# Redesigning a minibinder against a Streptomyces ABC transporter domain

The target was an ABC transporter domain-containing protein from Streptomyces.

Target sequence: MFWDDTDLATADAESVWRHVGLVPQQHGHWPLAARENITLGQPRGHTDERVWDAAERVGMADVLRGLPDQLSTLLARSVWGGHELSGGQWQRLACARAMYREPAVLVLDEPTSEMDARGEHQIFRELRAMAPDRITVVVTHRLDNVRMADRVLVLDHGRIREEGSFDELVAADGSLLAELYELSQDR

Starting binder: MFLLLLFIDEDKITLSVKAYKKDENTYIVELDLIDPETGRSVELEFEISFDDDGKYKIRIRIRVR

This is the structural model for those sequences.
């Protein structure tokens, strides 16, 4: 069977990319209008409804409505006409970009590193709400929202030290996750 | 240390995990996510490379079966 073991490099045909989304740690800050930063030249439909839906999910809708030209506002650093976003706002926009495509598999690499606690919690709440319909994997070293995941893998020195739900791991004697989580709560 | 946080419907998806060292500074974590009713699966391969400063880079390969 010709498709059974196809990797991404040999099957990066359009069908694989429609089913997979990636939010890399180093995401693009494209000198494009806000709309095009979400759609990246591949709009879904003829209206902005899906663009606004993606923005709403990541907490960017009110920011974008407040811009001089809303979705048509140029997000550029140029001498003329660009509106600059914060690092955390760019992270939210990168999440919106991935969610806009509605992938079956979503992988996020440190997606909230520049967000405050409220923004991070909002992203994780949205990721949890999507779980019935997709597979989502978040790579992170932050402990604040680990409880929201269905499964946690603790990796240390390239080895899986622990695997389980948050509740299973914090109930286990000597859990590294439990220890580190308790320390994070004492701040 | 870092975490992989999975948001999956555990009633519908079976998870299988492997981890191993590829070379001196590179580690592989493989996740197989399987729908046992259909037999369809997704394989996620995380290639984790460390530089001389201890910072890491992750390359992700995805296969759908």
């Amino acid at each position: 069977m010709f498709w059974d073991d196809t990797d991404l490099a040999t099957a990066d045909a359009e069908s694989v990319w429609r089913h997979v989304g990636l939010v890399p740690q180093q995401h693009g800050h494209w000198p494009l209008a806000a709309r095009e930063n979400i759609t990246l030249g591949q709009p879904r439909g003829h209206t902005d409804e899906r663009v606004w839906d993606a923005a709403e999910r990541v907490g960017m809708a009110d920011v974008l409505r407040g811009l001089p030209d809303q979705l048509s506002t140029l997000l550029a650093r140029s001498v003329w006409g660009g509106h600059e976003l914060s690092g955390g706002q760019w992270q939210r926009l990168a999440c919106a970009r991935a969610m806009y495509r509605e992938p079956a598999v979503l992988v996020l690499d440190e997606p909230t590193s520049e967000m405050d606690a409220r923004g991070e919690h909002q992203i994780f709440r949205e990721l949890r709400a999507m779980a019935p319909d997709r597979i989502t994997v978040v790579v992170t070293h932050r402990l604040d929202n680990v409880r929201m995941a269905d499964r946690v893998l603790v990796l240390d020195h390239g080895r899986i030290r622990e695997e389980g739900s948050f509740d299973e791991l914090v109930a286990a004697d000597g859990s590294l996750l439990a220890e580190l989580y308790e320390l994070s709560q004492d701040r | 240390m870092f975490l992989l946080l999975l948001f999956i419907d555990e009633d519908k998806i079976t998870l299988s995990v492997k981890a191993y060292k590829k070379d001196e500074n590179t580690y592989i974590v493989e996740l197989d996510l399987i729908d046992p009713e259909t037999g369809r699966s997704v394989e996620l391969e995380f290639e984790i490379s460390f530089d001389d400063d201890g910072k890491y880079k992750i390359r992700i390969r995805i296969r759908v079966r």

All structures and effects below were computed, with designs judged by interface scores and not by experiment.

## The first strand and the sheet around it

Trial 1 was Phe2His. Binder Phe2, in the first strand, lay against target Val139 and Leu155 and shared a backbone hydrogen bond with Leu155. Predicted affinity fell. Histidine kept the backbone bond but lost the side-chain packing, probably because its polar ring suited these aliphatic neighbors poorly.

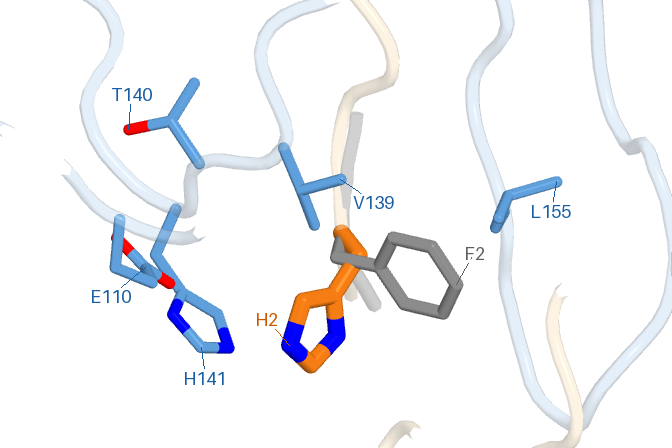
Phe2His near target Val139, His141 and Leu155, with the old side chain gray, the new one orange and target residues blue. The close-ups each come from a single predicted structure, whose polar contacts are dashed; the text follows the consensus of the predictions, so the two can differ.

Trial 2 combined Leu5Met + Leu6Ile. Leu5 sat among target Phe124, Thr140, Val146, Ala149 and Val152, while Leu6 touched target Arg151 and Leu153. Predicted binding was about the same, and the starting binder remained the working design. Methionine lost Val152, isoleucine kept leucine's partners, and the backbone bonds survived, as might be expected of conservative hydrophobic swaps.

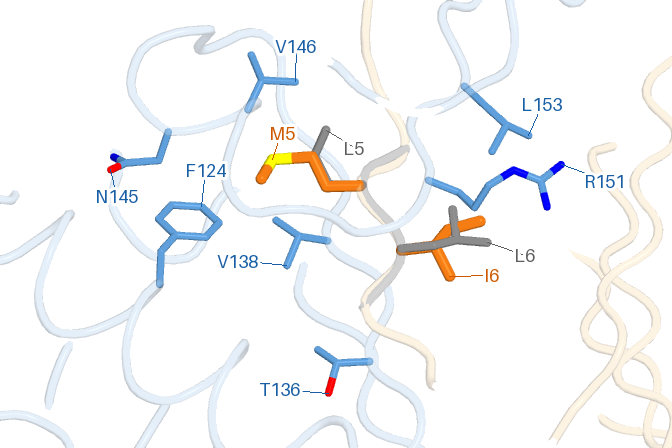
Leu5Met + Leu6Ile with target Phe124, Val138, Val146, Arg151 and Leu153.

Trial 3, Phe46Gln, replaced a fourth-strand residue resting on target Val139. The variant was inferior by the score. Glutamine only grazed target Val137 and Val139. As at position 2, a polar group seemed a poor cover for this valine surface.

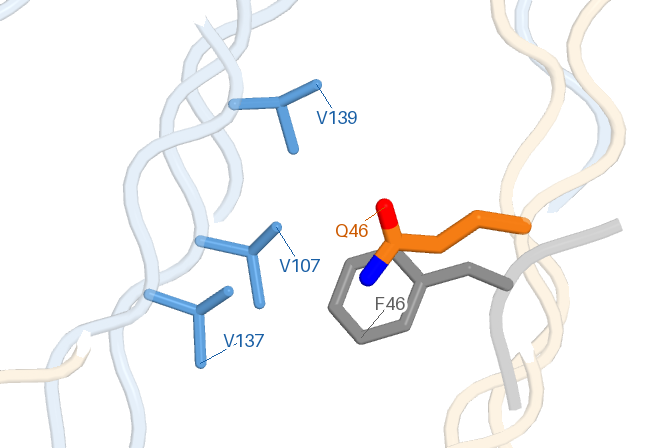
Phe46Gln facing target Val107, Val137 and Val139.

Trial 4 paired Phe2Leu + Ile58Leu. Phe2 contacted target Val139 and Leu155, whereas Ile58, in the fifth strand, hardly reached Val139. Predicted affinity rose, and this became the working design. Leu2 preserved the phenylalanine's contacts, and Leu58 met target Met1, Asp109 and Val139. Fuller coverage of Val139 may have helped, although neither change was tested alone.

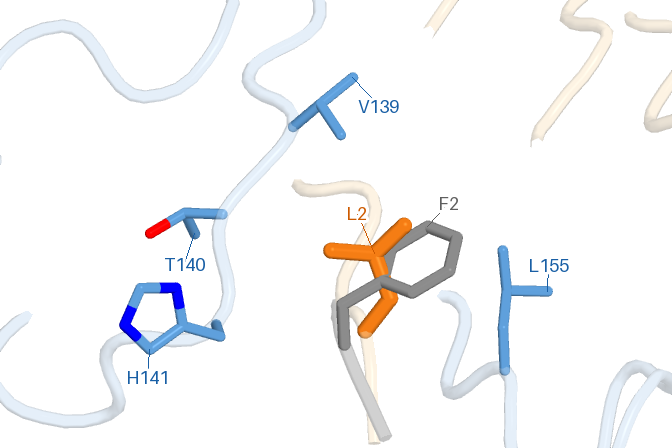
Phe2Leu beside target Val139, Thr140, His141 and Leu155.

Trial 5 was Leu33Phe, at a third-strand position touching target Ile135. It was predicted to improve binding and was carried forward. Phenylalanine retained that partner, while binder Val42 also reached Ile135 and binder Tyr56 gained a hydrogen bond to target Glu110. The larger ring may have helped the surrounding sheet settle against the target.

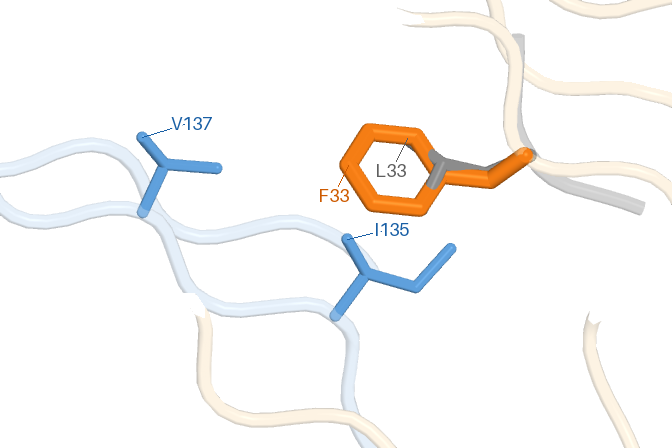
Leu33Phe next to target Ile135 and Val137.

## The N-terminus and the fourth strand

Trial 6 introduced Met1Trp + Leu44Gln. Binder Met1 nestled among target Leu143, Val154, Leu176 and Leu180, and Leu44 skimmed target Val105, Val107 and Val137. Predicted binding was weaker. Tryptophan lay against target His141 and formed a backbone hydrogen bond to it, but gave up Val154 and Leu176. Glutamine remained only loosely in contact. Either a poorly fitting ring or an amide among valines could have been responsible.

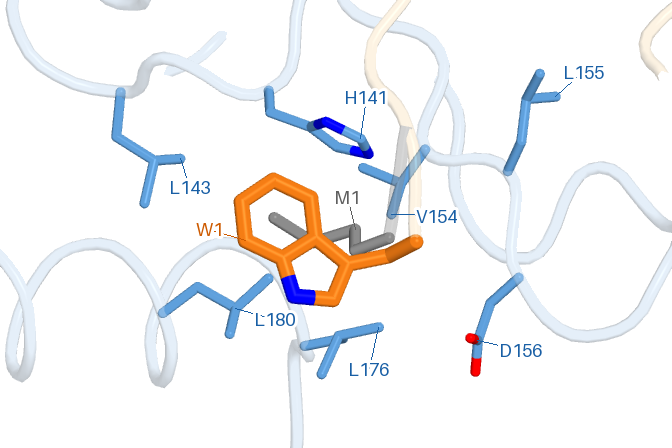
Met1Trp among target His141, Leu143, Val154, Leu176 and Leu180.

Trial 7 changed the same lightly engaged leucine on its own, with Leu44Met. This was predicted to impair binding. Methionine did pack against target Val105, but binder Val42 lost that contact, and binder Leu4 and Val29 lost target Leu155. Leucine's branched shape may have supported neighboring side chains, so staying hydrophobic was not enough.

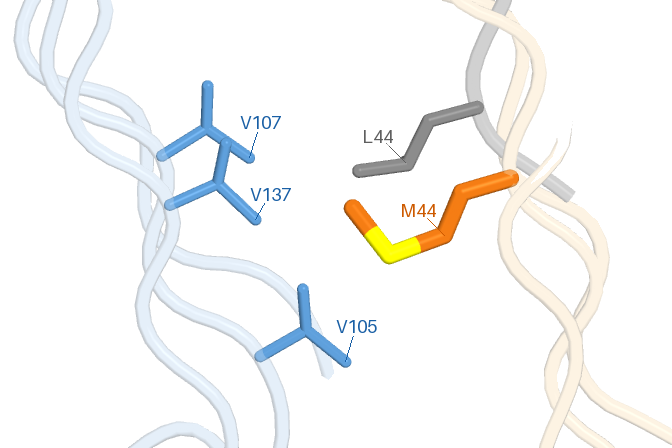
Leu44Met opposite target Val105, Val107 and Val137.

## Strand pairing and the flanking pockets

Trial 8 was Leu3Phe. Leu3 touched target Thr140 and Val154 and was backbone-bonded to Thr140. Predicted affinity held about level, so leucine stayed. The ring additionally reached target His141, Leu143 and Leu177, while binder Met1 lost Leu143. Part of the apparent gain may simply have been taken from a neighbor.

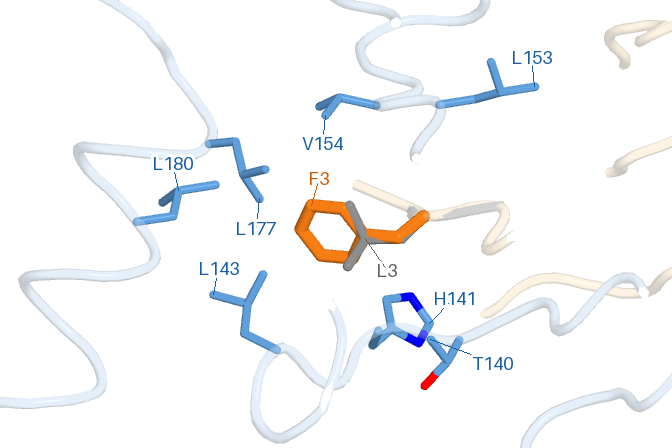
Leu3Phe with target Thr140, His141, Leu143, Val154 and Leu177.

Trial 9 made Leu2Tyr + Leu5Ile. Leu2 covered target Val139, Thr140 and Leu155, and Leu5 occupied the pocket lined by target Phe124, Val146 and Val152. Predicted affinity fell sharply. Tyrosine traded its packing partners for target His141, and isoleucine no longer reached Phe124 or Val152. The backbone bonds persisted, which pointed to lost hydrophobic packing, though the damage could not be divided between the changes.

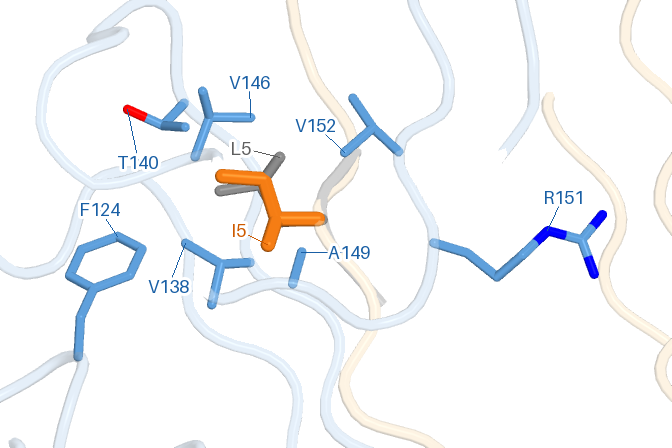
Leu5Ile amid target Phe124, Val138, Val146, Ala149 and Val152.

Trial 10, Ile60Pro, altered a fifth-strand residue that leaned on target Val107. The design was far inferior by the score. Proline touched target Leu22 instead, binder Val42 lost target Val105 and Ile135, and binder Tyr56 lost its bond to target Glu110. Proline lacks a backbone NH and restricts the chain's geometry, so it probably distorted this part of the sheet.

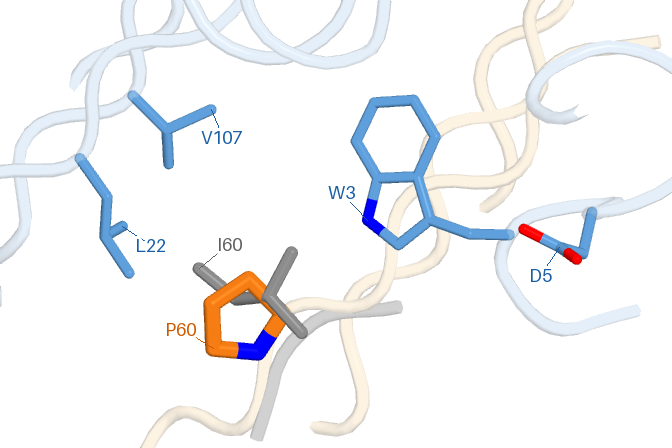
Ile60Pro near target Leu22 and Val107.

Trial 11 combined Leu3Phe + Leu5Phe, replacing the leucines that faced target Val154 and Phe124, respectively. Predicted binding was essentially unchanged, and both leucines were retained. Phe5 kept all of its predecessor's partners and added target Leu143, while Phe3 extended to target His141, Leu143 and Leu180. Binder Met1 again lost Leu143. This side of the strand apparently had room for rings without rewarding them.

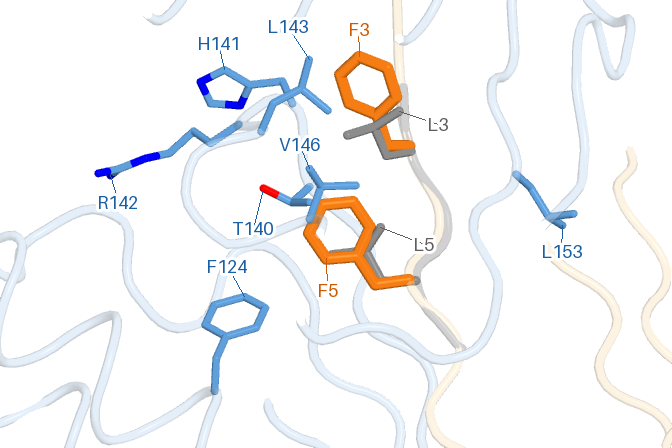
Leu3Phe + Leu5Phe beside target Phe124, Thr140, His141, Leu143 and Val146.

Trial 12 was Leu4Phe + Phe7Pro. Leu4 lay over target Val137, Val139, Leu153 and Leu155. Phe7 was enclosed by target residues including Phe124, Leu127, Arg128 and Met148, and its backbone paired with target Thr136. Predicted binding was much weaker, and the binder adopted a different pose. Phe4 moved to the Phe124 pocket, and Pro7 touched only Val139. Losing both a large anchor and a backbone donor made proline the likelier cause, though it was not tested separately.

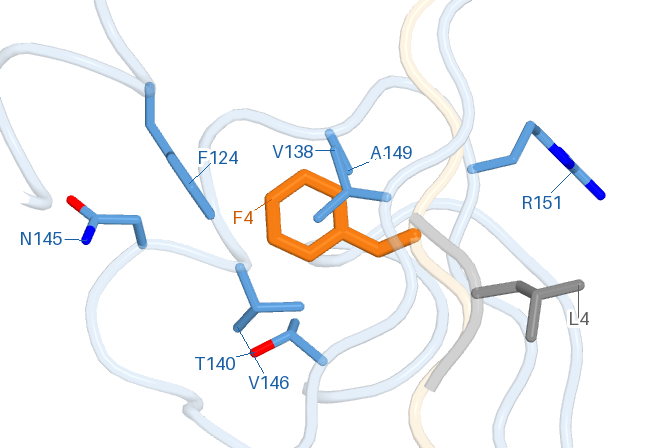
Leu4Phe with target Phe124, Val138, Thr140, Val146 and Ala149.

## The rim of the interface

Trial 13 was Leu15Ser. This second-strand leucine only brushed target Arg151 and Glu163. Predicted affinity dropped. Serine made no lasting target contact, binder Leu4 lost target Leu155, and binder Val42 lost target Val105 and Ile135. The leucine's faint contacts hardly explained the result, so it may have mattered mainly for the binder's own packing.

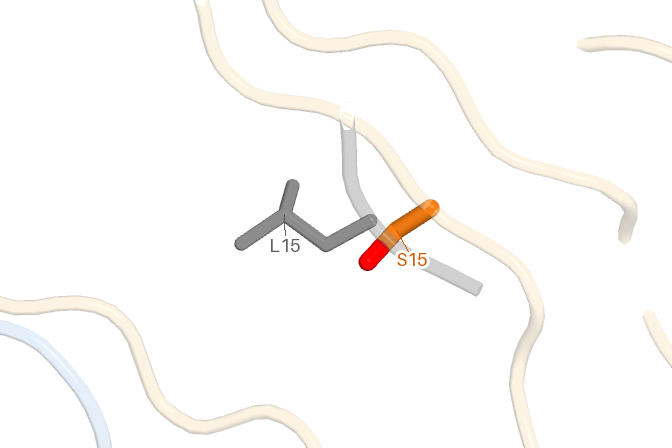
Leu15Ser with the old binder laid onto the new pose and no target residue close enough to draw.

Trial 14 brought together Tyr56Arg + Val64His in the fifth strand. Tyr56 hydrogen-bonded to target Asp109 and Glu110 and rested against target Val139, while Val64 scarcely met target Ala11. The variant was comparable by the score and was not adopted. Arginine formed salt bridges with both acids but lost Val139, and histidine only grazed target Val20. Charge pairing may have roughly offset the lost ring packing.

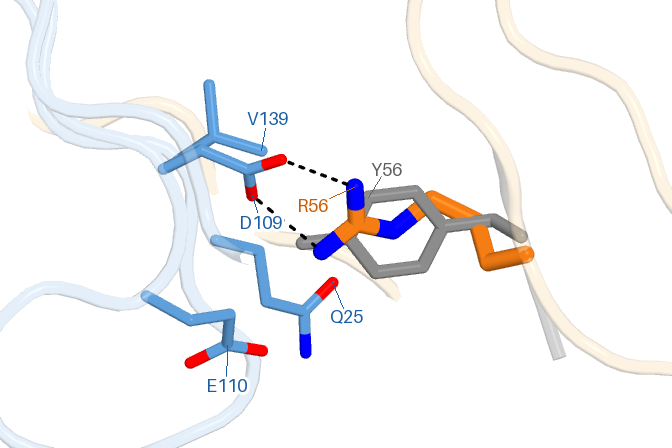
Tyr56Arg facing target Asp109, Glu110 and Val139.

Trial 15 made Asp9Gln + Glu10Ala in the loop after the first strand. Asp9 lightly touched target Ala131 and Pro132, and Glu10 formed a salt bridge with target Arg151. The pair was predicted to impair binding severely. Glutamine lay against Pro132, alanine had no stable partner, and binder contacts with target Leu153 and Leu155 thinned. The missing salt bridge was a plausible cause, but replacing Asp9 could also have reshaped the loop.

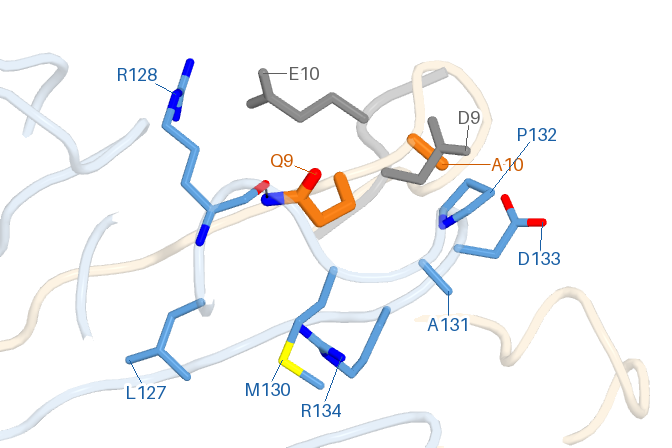
Asp9Gln + Glu10Ala near target Arg128, Ala131 and Pro132, with the old binder laid onto the new pose.

Trial 16, Ile62Val, shortened a fifth-strand side chain that contacted target Val20. Predicted affinity barely moved, and isoleucine stayed in the working design. Valine still reached Val20, suggesting that the extra carbon contributed little.

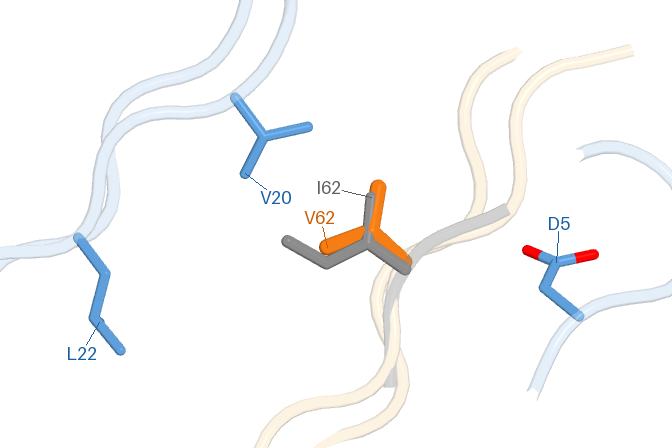
Ile62Val beside target Val20 and Leu22.

## The central strand and the C-terminus

Trial 17 was Leu6His + Arg63Tyr. Leu6 lay across target Val137, Arg151 and Leu153, whereas Arg63 had no consistent target contact. Predicted affinity fell steeply. Histidine kept the backbone pairing and added a hydrogen bond to the backbone of Arg151, but lost Val137 and Leu153. Tyr63 remained out of contact. The new bond probably could not repay the lost hydrophobic packing, although an indirect effect of tyrosine was not excluded.

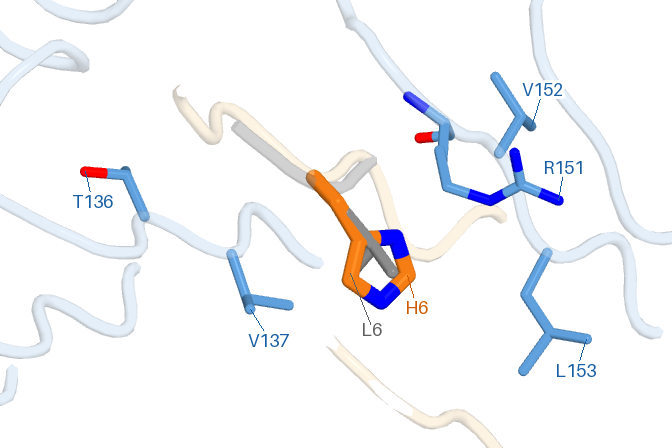
Leu6His among target Val137, Arg151 and Leu153.

Trial 18 paired Leu4Phe + Val64Phe. Leu4 covered target Val137, Val139, Leu153 and Leu155, and Val64 just skirted target Ala11. Predicted binding was stronger, and both changes entered the working design. Phe4 kept its backbone bond and its packing partners except Val137, while Phe64 reached target Ala13, Trp17 and Val20. That added patch was a plausible source of the gain, but neither change was isolated. Phe4 was evidently compatible with the original pose, adding to the suspicion of proline in trial 12.

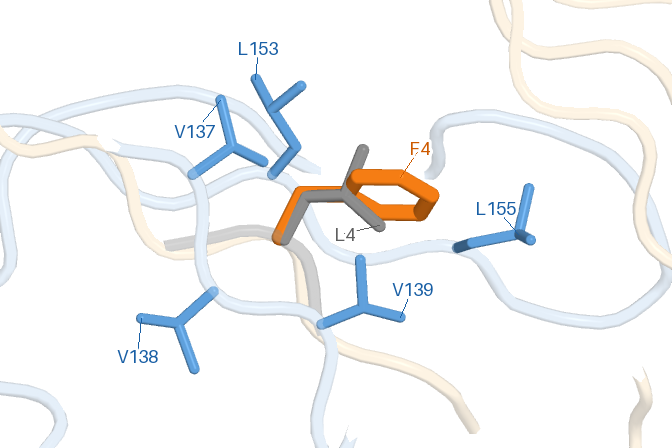
Leu4Phe over target Val139, Leu153 and Leu155.

## What the target wants from a binder

The best design overall carried Phe2Leu + Leu4Phe + Leu33Phe + Ile58Leu + Val64Phe. It was far superior to the start by the score, and its interface was predicted with confidence.

Final binder: MLLFLLFIDEDKITLSVKAYKKDENTYIVELDFIDPETGRSVELEFEISFDDDGKYKLRIRIRFR

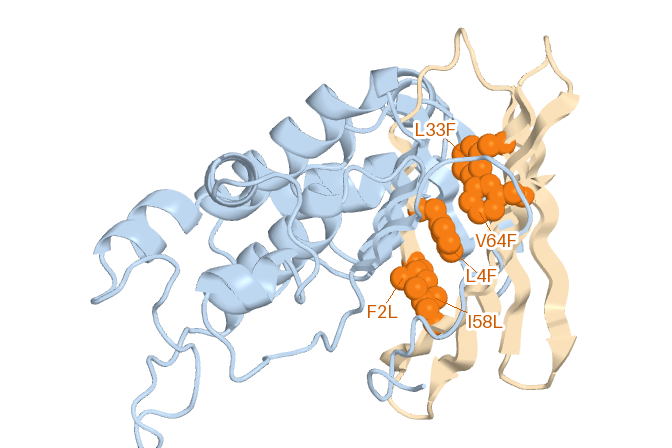
The final complex, with the target pale blue, the binder pale orange and side chains that differ from the start as orange spheres.

The predictions favored a hydrophobic first strand, binder positions 2 to 7, hydrogen-bonded between the target segments Thr136 to Thr140 and Asp150 to Leu155. On one face, Leu2, Phe4 and Leu6 covered target Val137, Val139, Leu153 and Leu155. On the other, Leu3, Leu5 and Phe7 reached target Val154 and the pockets around Phe124, with Met1 alongside. Positions 3 and 5 accepted phenylalanine without a clear benefit.

Across the rest of the binder's sheet, the favored design had Phe33 at target Ile135, Phe46 and Leu58 at target Val139, and Phe64 at target Trp17, with Leu15 and Leu44 as likely supports. Polar side chains fitted where they had partners: Glu10 at target Arg151, and tyrosine or arginine at position 56 near target Asp109 and Glu110.

The predictions argued against proline in the strands, polar side chains on the valine and leucine surfaces, and removal of the loop's acidic pair. They also gave little reason to enlarge a side chain that merely took over a neighbor's contacts.